Mutations in a nanobody designed against a Clostridium DUF2922 protein

The target was a DUF2922 domain-containing protein from Clostridium.

Target sequence: MAKDLVMTFINTKGSKSNMTVKNVKDNLTTEQISNVMDLIVGKNIFETKQGDFISKSGAVLVETTKTKYNIEN

Starting nanobody, numbered sequentially along its chain: QVQLVESGGGLVQSGDSLRLSCTASGRIFSSWYMGWYRQAPGKRRELVADITGKGYRDYADSVKGRFTISRDNTKDTVYLQMNSLKPEDTAVYYCNALDLTDISLYWGKGTQVTVSS

All structures and effects described here were computed, and none rests on a binding measurement.

Candidate 1. In simulations of the complex, the I103M variant was predicted to bind more favorably than the starting design. Ile103, in the binder's CDR3, had sat among target Leu5, Val21, Val24, Leu28, Ile33 and Val36. Methionine gave up Val21 and Val24 but reached Met7 and Gln32, suggesting that a longer, flexible side chain suited this hydrophobic pocket. Nearby, binder Leu100 moved from target Met19 and Phe46 to Val21, and binder Thr101 gained a backbone hydrogen bond with target Lys25. This variant became the baseline.

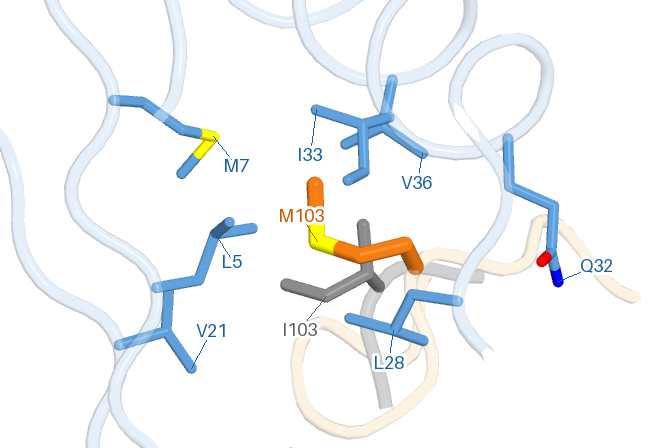
I103M, with the old side chain in gray, the new one in orange, and target residues including Leu5, Met7, Leu28, Ile33 and Val36 in blue. Only one of the repeated predictions is pictured each time, with dashes for its possible hydrogen bonds; the text goes by what most predictions agree on, which may be fewer bonds.

Candidate 2. Binding after L98Y was predicted to be weaker than for the baseline. Leucine and tyrosine at this CDR3 position both lay against Val36 and Leu39 of a target helix, so the contacts did not explain the decline. The larger, partly polar ring may have fitted that aliphatic surface less well. Leu98 was retained.

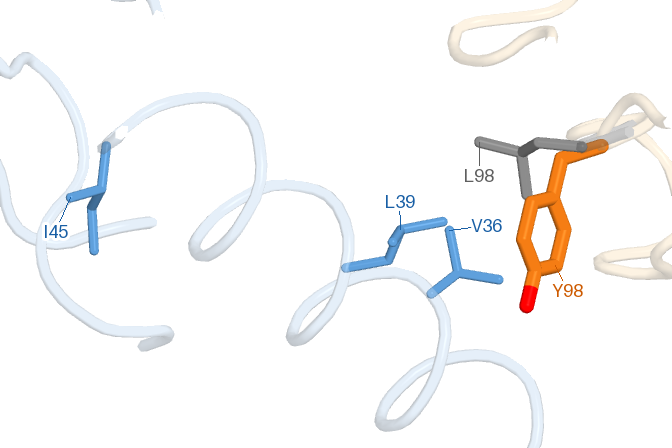
L98Y with target Val36, Leu39 and Ile45.

Candidate 3. With M103H, the binder was expected to bind the target far less avidly. Methionine had filled the pocket around target Leu5, Met7, Leu28, Ile33 and Val36, whereas the histidine variant could not be placed reliably on the target. A rigid, polar imidazole was probably a poor occupant of a site that had accepted isoleucine and methionine. Met103 stayed.

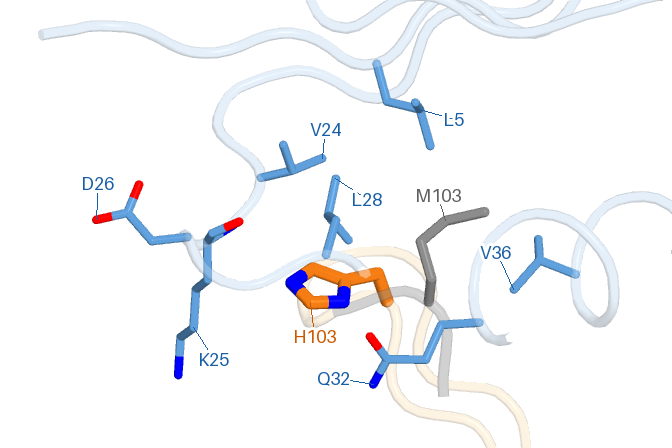
M103H with target residues including Leu5, Val24, Leu28, Gln32 and Val36.

Candidate 4. The D50L variant was computed to bind less favorably than the baseline. Asp50, in CDR2, had rested against target Lys43 and formed a salt bridge with it. Leucine touched target Ile45 instead, and the binder shifted, separating its Trp32 from target Phe46 and its Tyr33 from Leu39 and Lys43. The charge pair therefore appeared to help hold the binder in position, and Asp50 was kept.

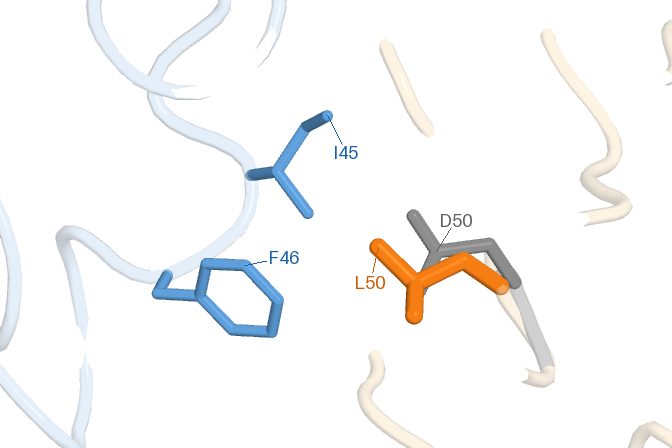
D50L with target Ile45 and Phe46, the previous binder superimposed on the new pose.

Candidate 5. Predicted binding after T101S was about the same. Serine preserved the hydrogen bond between the main chains of this CDR3 residue and target Lys25. That bond required no particular side chain, which probably explained why threonine's methyl group was dispensable. The baseline did not change.

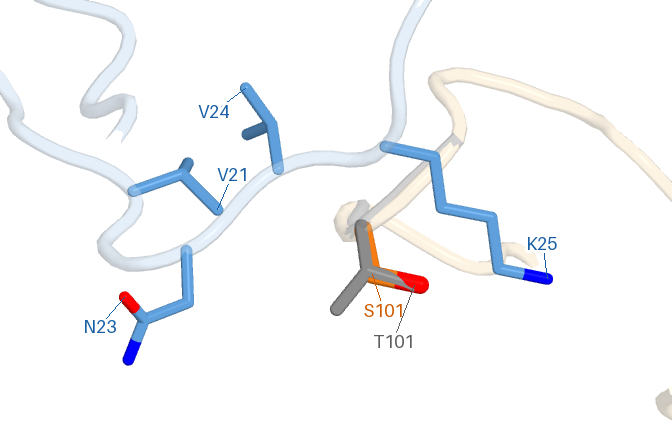
T101S with target Val21, Asn23, Val24 and Lys25.

Candidate 6. With R27D, the binder was expected to bind much as before. Arg27, in CDR1, had been close to the similarly charged target Lys25, while aspartate made no persistent contact with the target. Removing a possible repulsion brought no evident benefit, perhaps because both side chains were exposed to solvent. The mutation was not adopted.

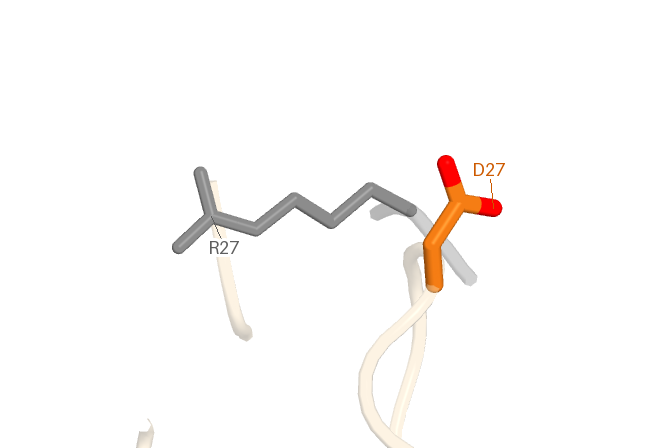
R27D, with the previous binder superimposed on the new pose and no target residue near enough to be drawn.

Candidate 7. In simulations, the T101Q variant was predicted to bind more favorably than the baseline. Glutamine kept threonine's main-chain hydrogen bond with target Lys25 and added one to the backbone of target Lys22, although the backbone of binder Asp102 lost its bond to target Gln32. The longer amide side chain apparently reached a partner that threonine and serine could not. I103M+T101Q became the baseline.

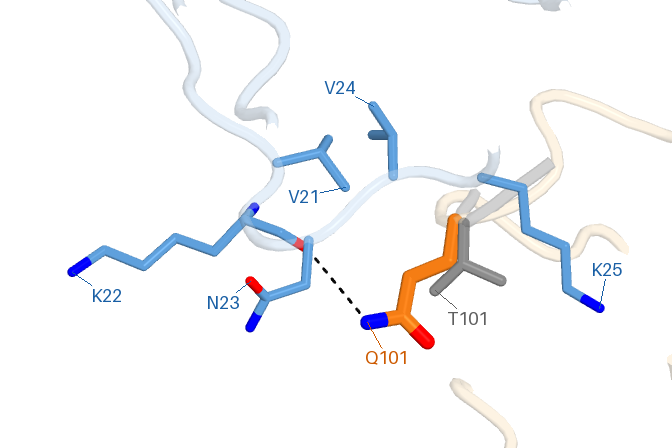
T101Q with target residues Val21 through Lys25.

Candidate 8. Binding after D58N was predicted to be essentially unchanged. Asp58, in CDR2, had formed a salt bridge with target Lys43, whereas neutral asparagine had no lasting partner. Elsewhere, binder Asp102 gained a salt bridge with target Lys25, while binder Tyr33 and Ser104 parted from target Leu39 and Gln32, respectively. Either these changes offset one another or Asp58 mattered little while Asp50 remained. The baseline was retained.

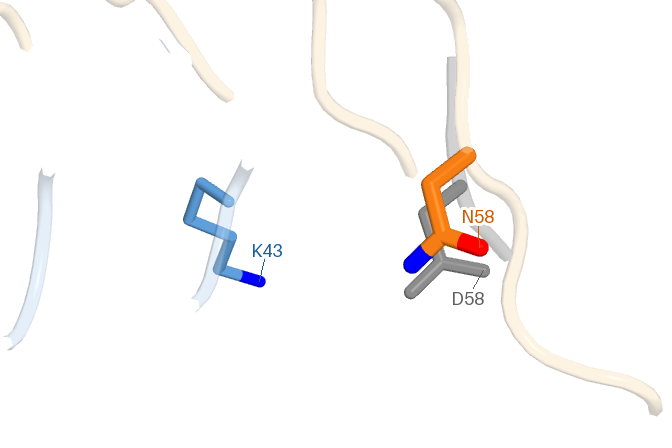
D58N with target Lys43.

Candidate 9. With L105N, the binder was expected to bind less avidly. Both residues at this CDR3 position touched target Leu39, but a polar amide was presumably a poorer partner for its hydrocarbon side chain. Packing was also lost between binder Trp32, Tyr33 and Asp50 and target Ile45, Leu39 and Lys43, respectively. Leu105 was kept.

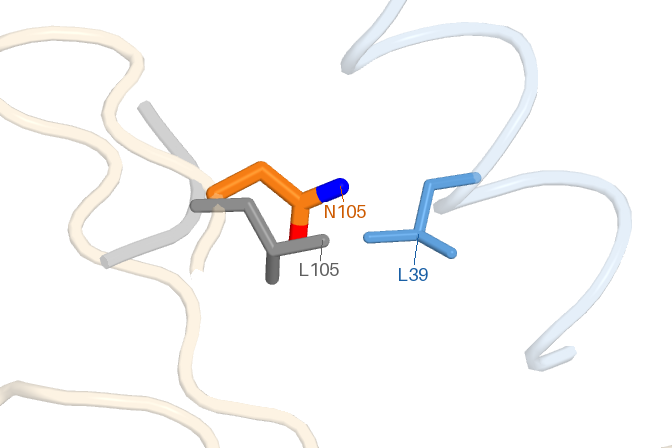
L105N with target Leu39.

Candidate 10. Simulations of the Y33R variant predicted less favorable binding. Tyr33, in CDR1, had lain across target Leu39, Lys43 and Ile45, whereas arginine only grazed Leu39 and Ile45. The binder shifted, bringing its Tyr37, Leu47 and Leu105 against target Leu39, Lys43 and Asn35, respectively. However, binder Trp32 left target Ile45 and Phe46, and Asp50 no longer lay against Lys43. Arginine probably could not replace the broad aromatic face, and its charge may have been unfavorable near Lys43. Tyr33 stayed.

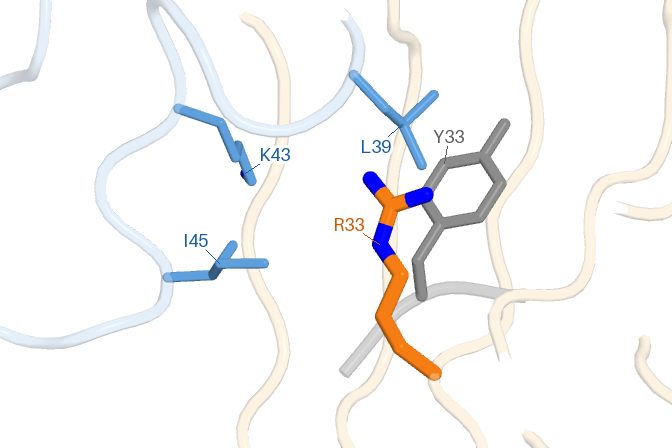
Y33R with target Leu39, Lys43 and Ile45.

Candidate 11. Computed binding after K54Q was about the same. Lys54, in CDR2, had made only marginal contact with target Ile45 and Glu47. Glutamine hydrogen-bonded to the Ile45 backbone and rested against Glu47, but these contacts brought no net gain, possibly because they merely replaced interactions with water. The mutation was not carried forward.

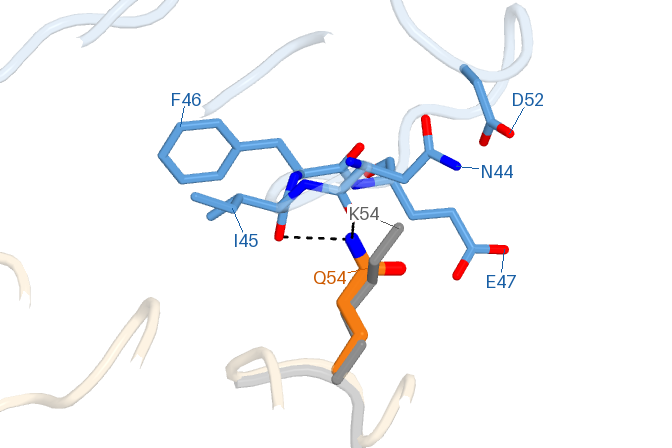
K54Q with target Asn44, Ile45, Phe46, Glu47 and Asp52.

Candidate 12. With T52Q, the binder was predicted to hold the target less tightly. Thr52, in CDR2, had only brushed target Lys43 and Ile45. Glutamine pressed against Lys43 and hydrogen-bonded to its backbone, but binder Trp32, Tyr33 and Asp50 lost their packing with target Ile45, Leu39 and Lys43, respectively. The new bond seemed to come at the expense of the surrounding fit. Thr52 was retained.

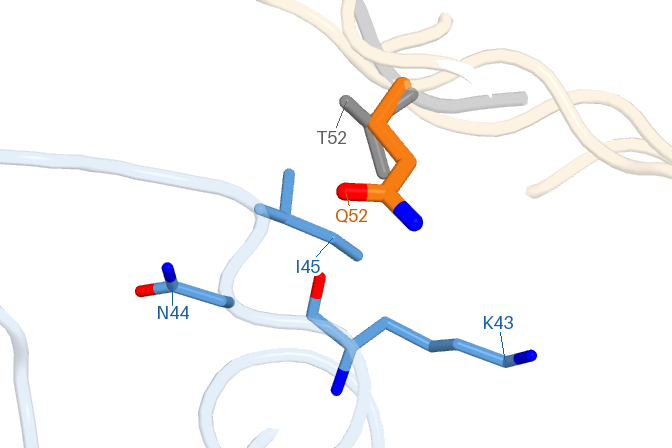
T52Q with target Lys43, Asn44 and Ile45.

Candidate 13. The D102R variant was computed to bind more favorably than the baseline. Aspartate and arginine at this CDR3 position both lay against target Lys25, and binder Ser104 lost its hydrogen bond to target Gln32. These contacts did not explain the gain, and placing a positive charge beside lysine would ordinarily be unfavorable. I103M+T101Q+D102R became the baseline.

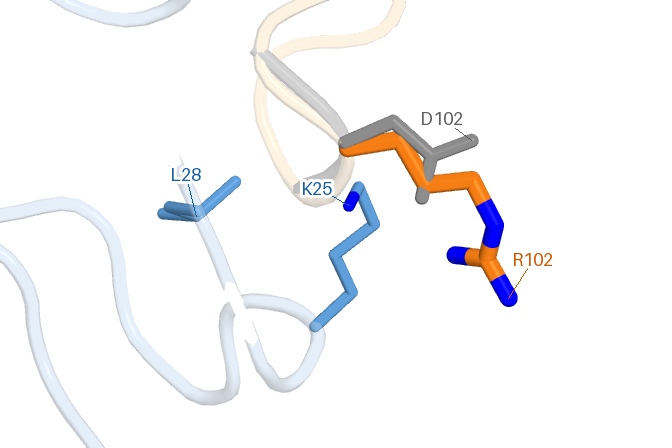
D102R with target Lys25 and Leu28.

Candidate 14. Binding after Y33L was predicted to be much weaker. Whereas tyrosine had spanned target Leu39, Lys43 and Ile45, leucine made only slight contact with Lys43. Binder Asp50 and Lys54 also lost their packing with target Lys43 and Glu47. New contacts from binder Trp32 to target Met19, and from Gln101 to Asn23, did not compensate. Together with Y33R, this suggested that the site needed the size and flat shape of the ring, and that hydrophobicity alone was insufficient. Tyr33 was kept.

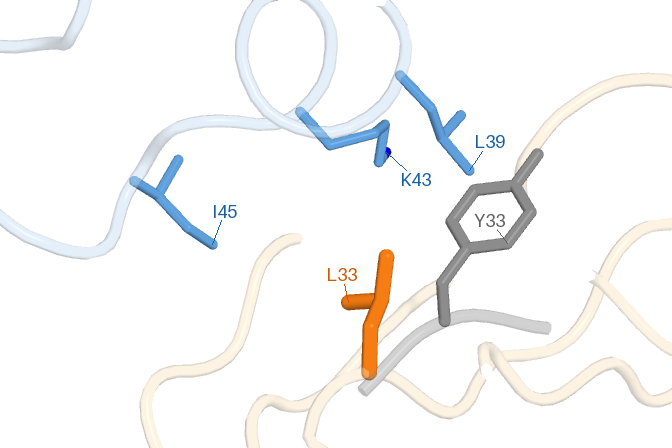
Y33L with target Leu39, Lys43 and Ile45.

Candidate 15. With Y56R, the binder was expected to bind about as avidly as before. Tyr56, in CDR2, had hydrogen-bonded to target Glu47. Arginine formed a salt bridge with Glu47, lay against Asn44 and bonded to the backbones of Lys43 and Asn44, while binder Thr52 settled against target Ile45. However, binder Asp58 lost its salt bridge with Lys43 and Tyr33 left Leu39, so gains and losses may have canceled. The baseline was unchanged.

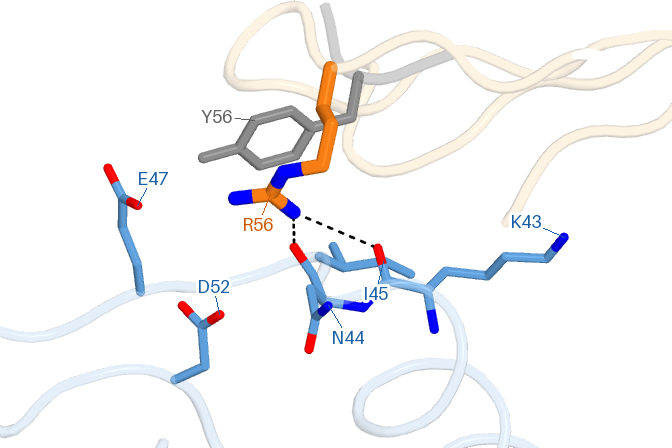
Y56R with target Lys43, Asn44, Ile45, Glu47 and Asp52.

Candidate 16. In simulations, the T52N variant was predicted to bind less favorably than the baseline. In place of threonine's light contacts, asparagine hydrogen-bonded to the backbones of target Lys43 and Asn44 and rested against Ile45. Binder Lys54 also gained contact with target Asn44 and a salt bridge with target Asp52. The added contacts did not account for the decline. As with glutamine, removing water from an amide here may have cost more than its bonds returned. Thr52 stayed.

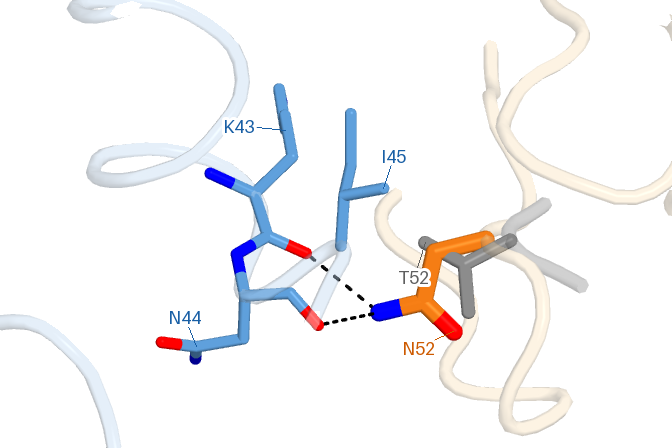
T52N with target Lys43, Asn44 and Ile45.

The best design overall was candidate 13, carrying I103M+T101Q+D102R. It was predicted to bind far more favorably than the starting nanobody, and its interface was modelled with moderate confidence.

Final sequence: QVQLVESGGGLVQSGDSLRLSCTASGRIFSSWYMGWYRQAPGKRRELVADITGKGYRDYADSVKGRFTISRDNTKDTVYLQMNSLKPEDTAVYYCNALDLQRMSLYWGKGTQVTVSS

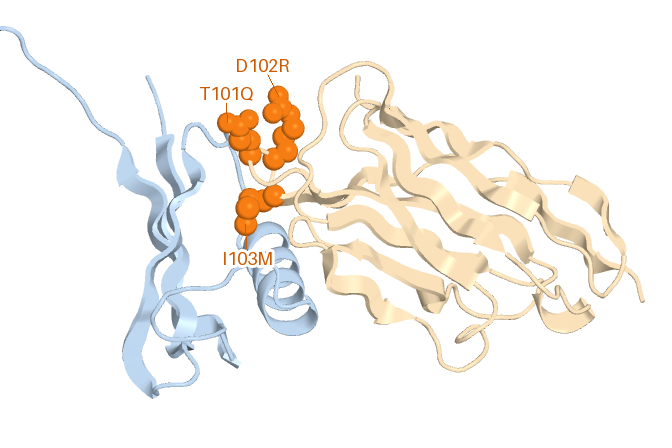
The final complex, with the target in pale blue, the binder in pale orange and the side chains that differ from the start as orange spheres.

Taken together, the predictions favored a binder that engaged the target's hydrophobic surface through CDR3. They preferred flexible, nonpolar methionine at binder position 103, in the pocket formed by target Leu5, Met7, Leu28, Ile33 and Val36, and leucines at 98 and 105 against the helix bearing Val36 and Leu39. They also favored glutamine at 101, able to reach the backbone of target Lys22, and arginine at 102, for reasons that remained unclear.

Around target Lys43 and Ile45, the predictions favored aromatic tyrosine at binder position 33, acidic aspartate at 50 and the small threonine at 52. Binder Trp32 covered target Ile45 and Phe46 but was never varied, and positions 27, 54, 56 and 58 tolerated the substitutions tested. The predictions argued against polar residues at 103 or 105, a bulky ring at 98, loss of the ring at 33 or the charge at 50, and amides at 52. Added hydrogen bonds alone were not a reliable guide, and the modelled gains all came from CDR3 mutations that preserved the contacts of Tyr33 and Asp50.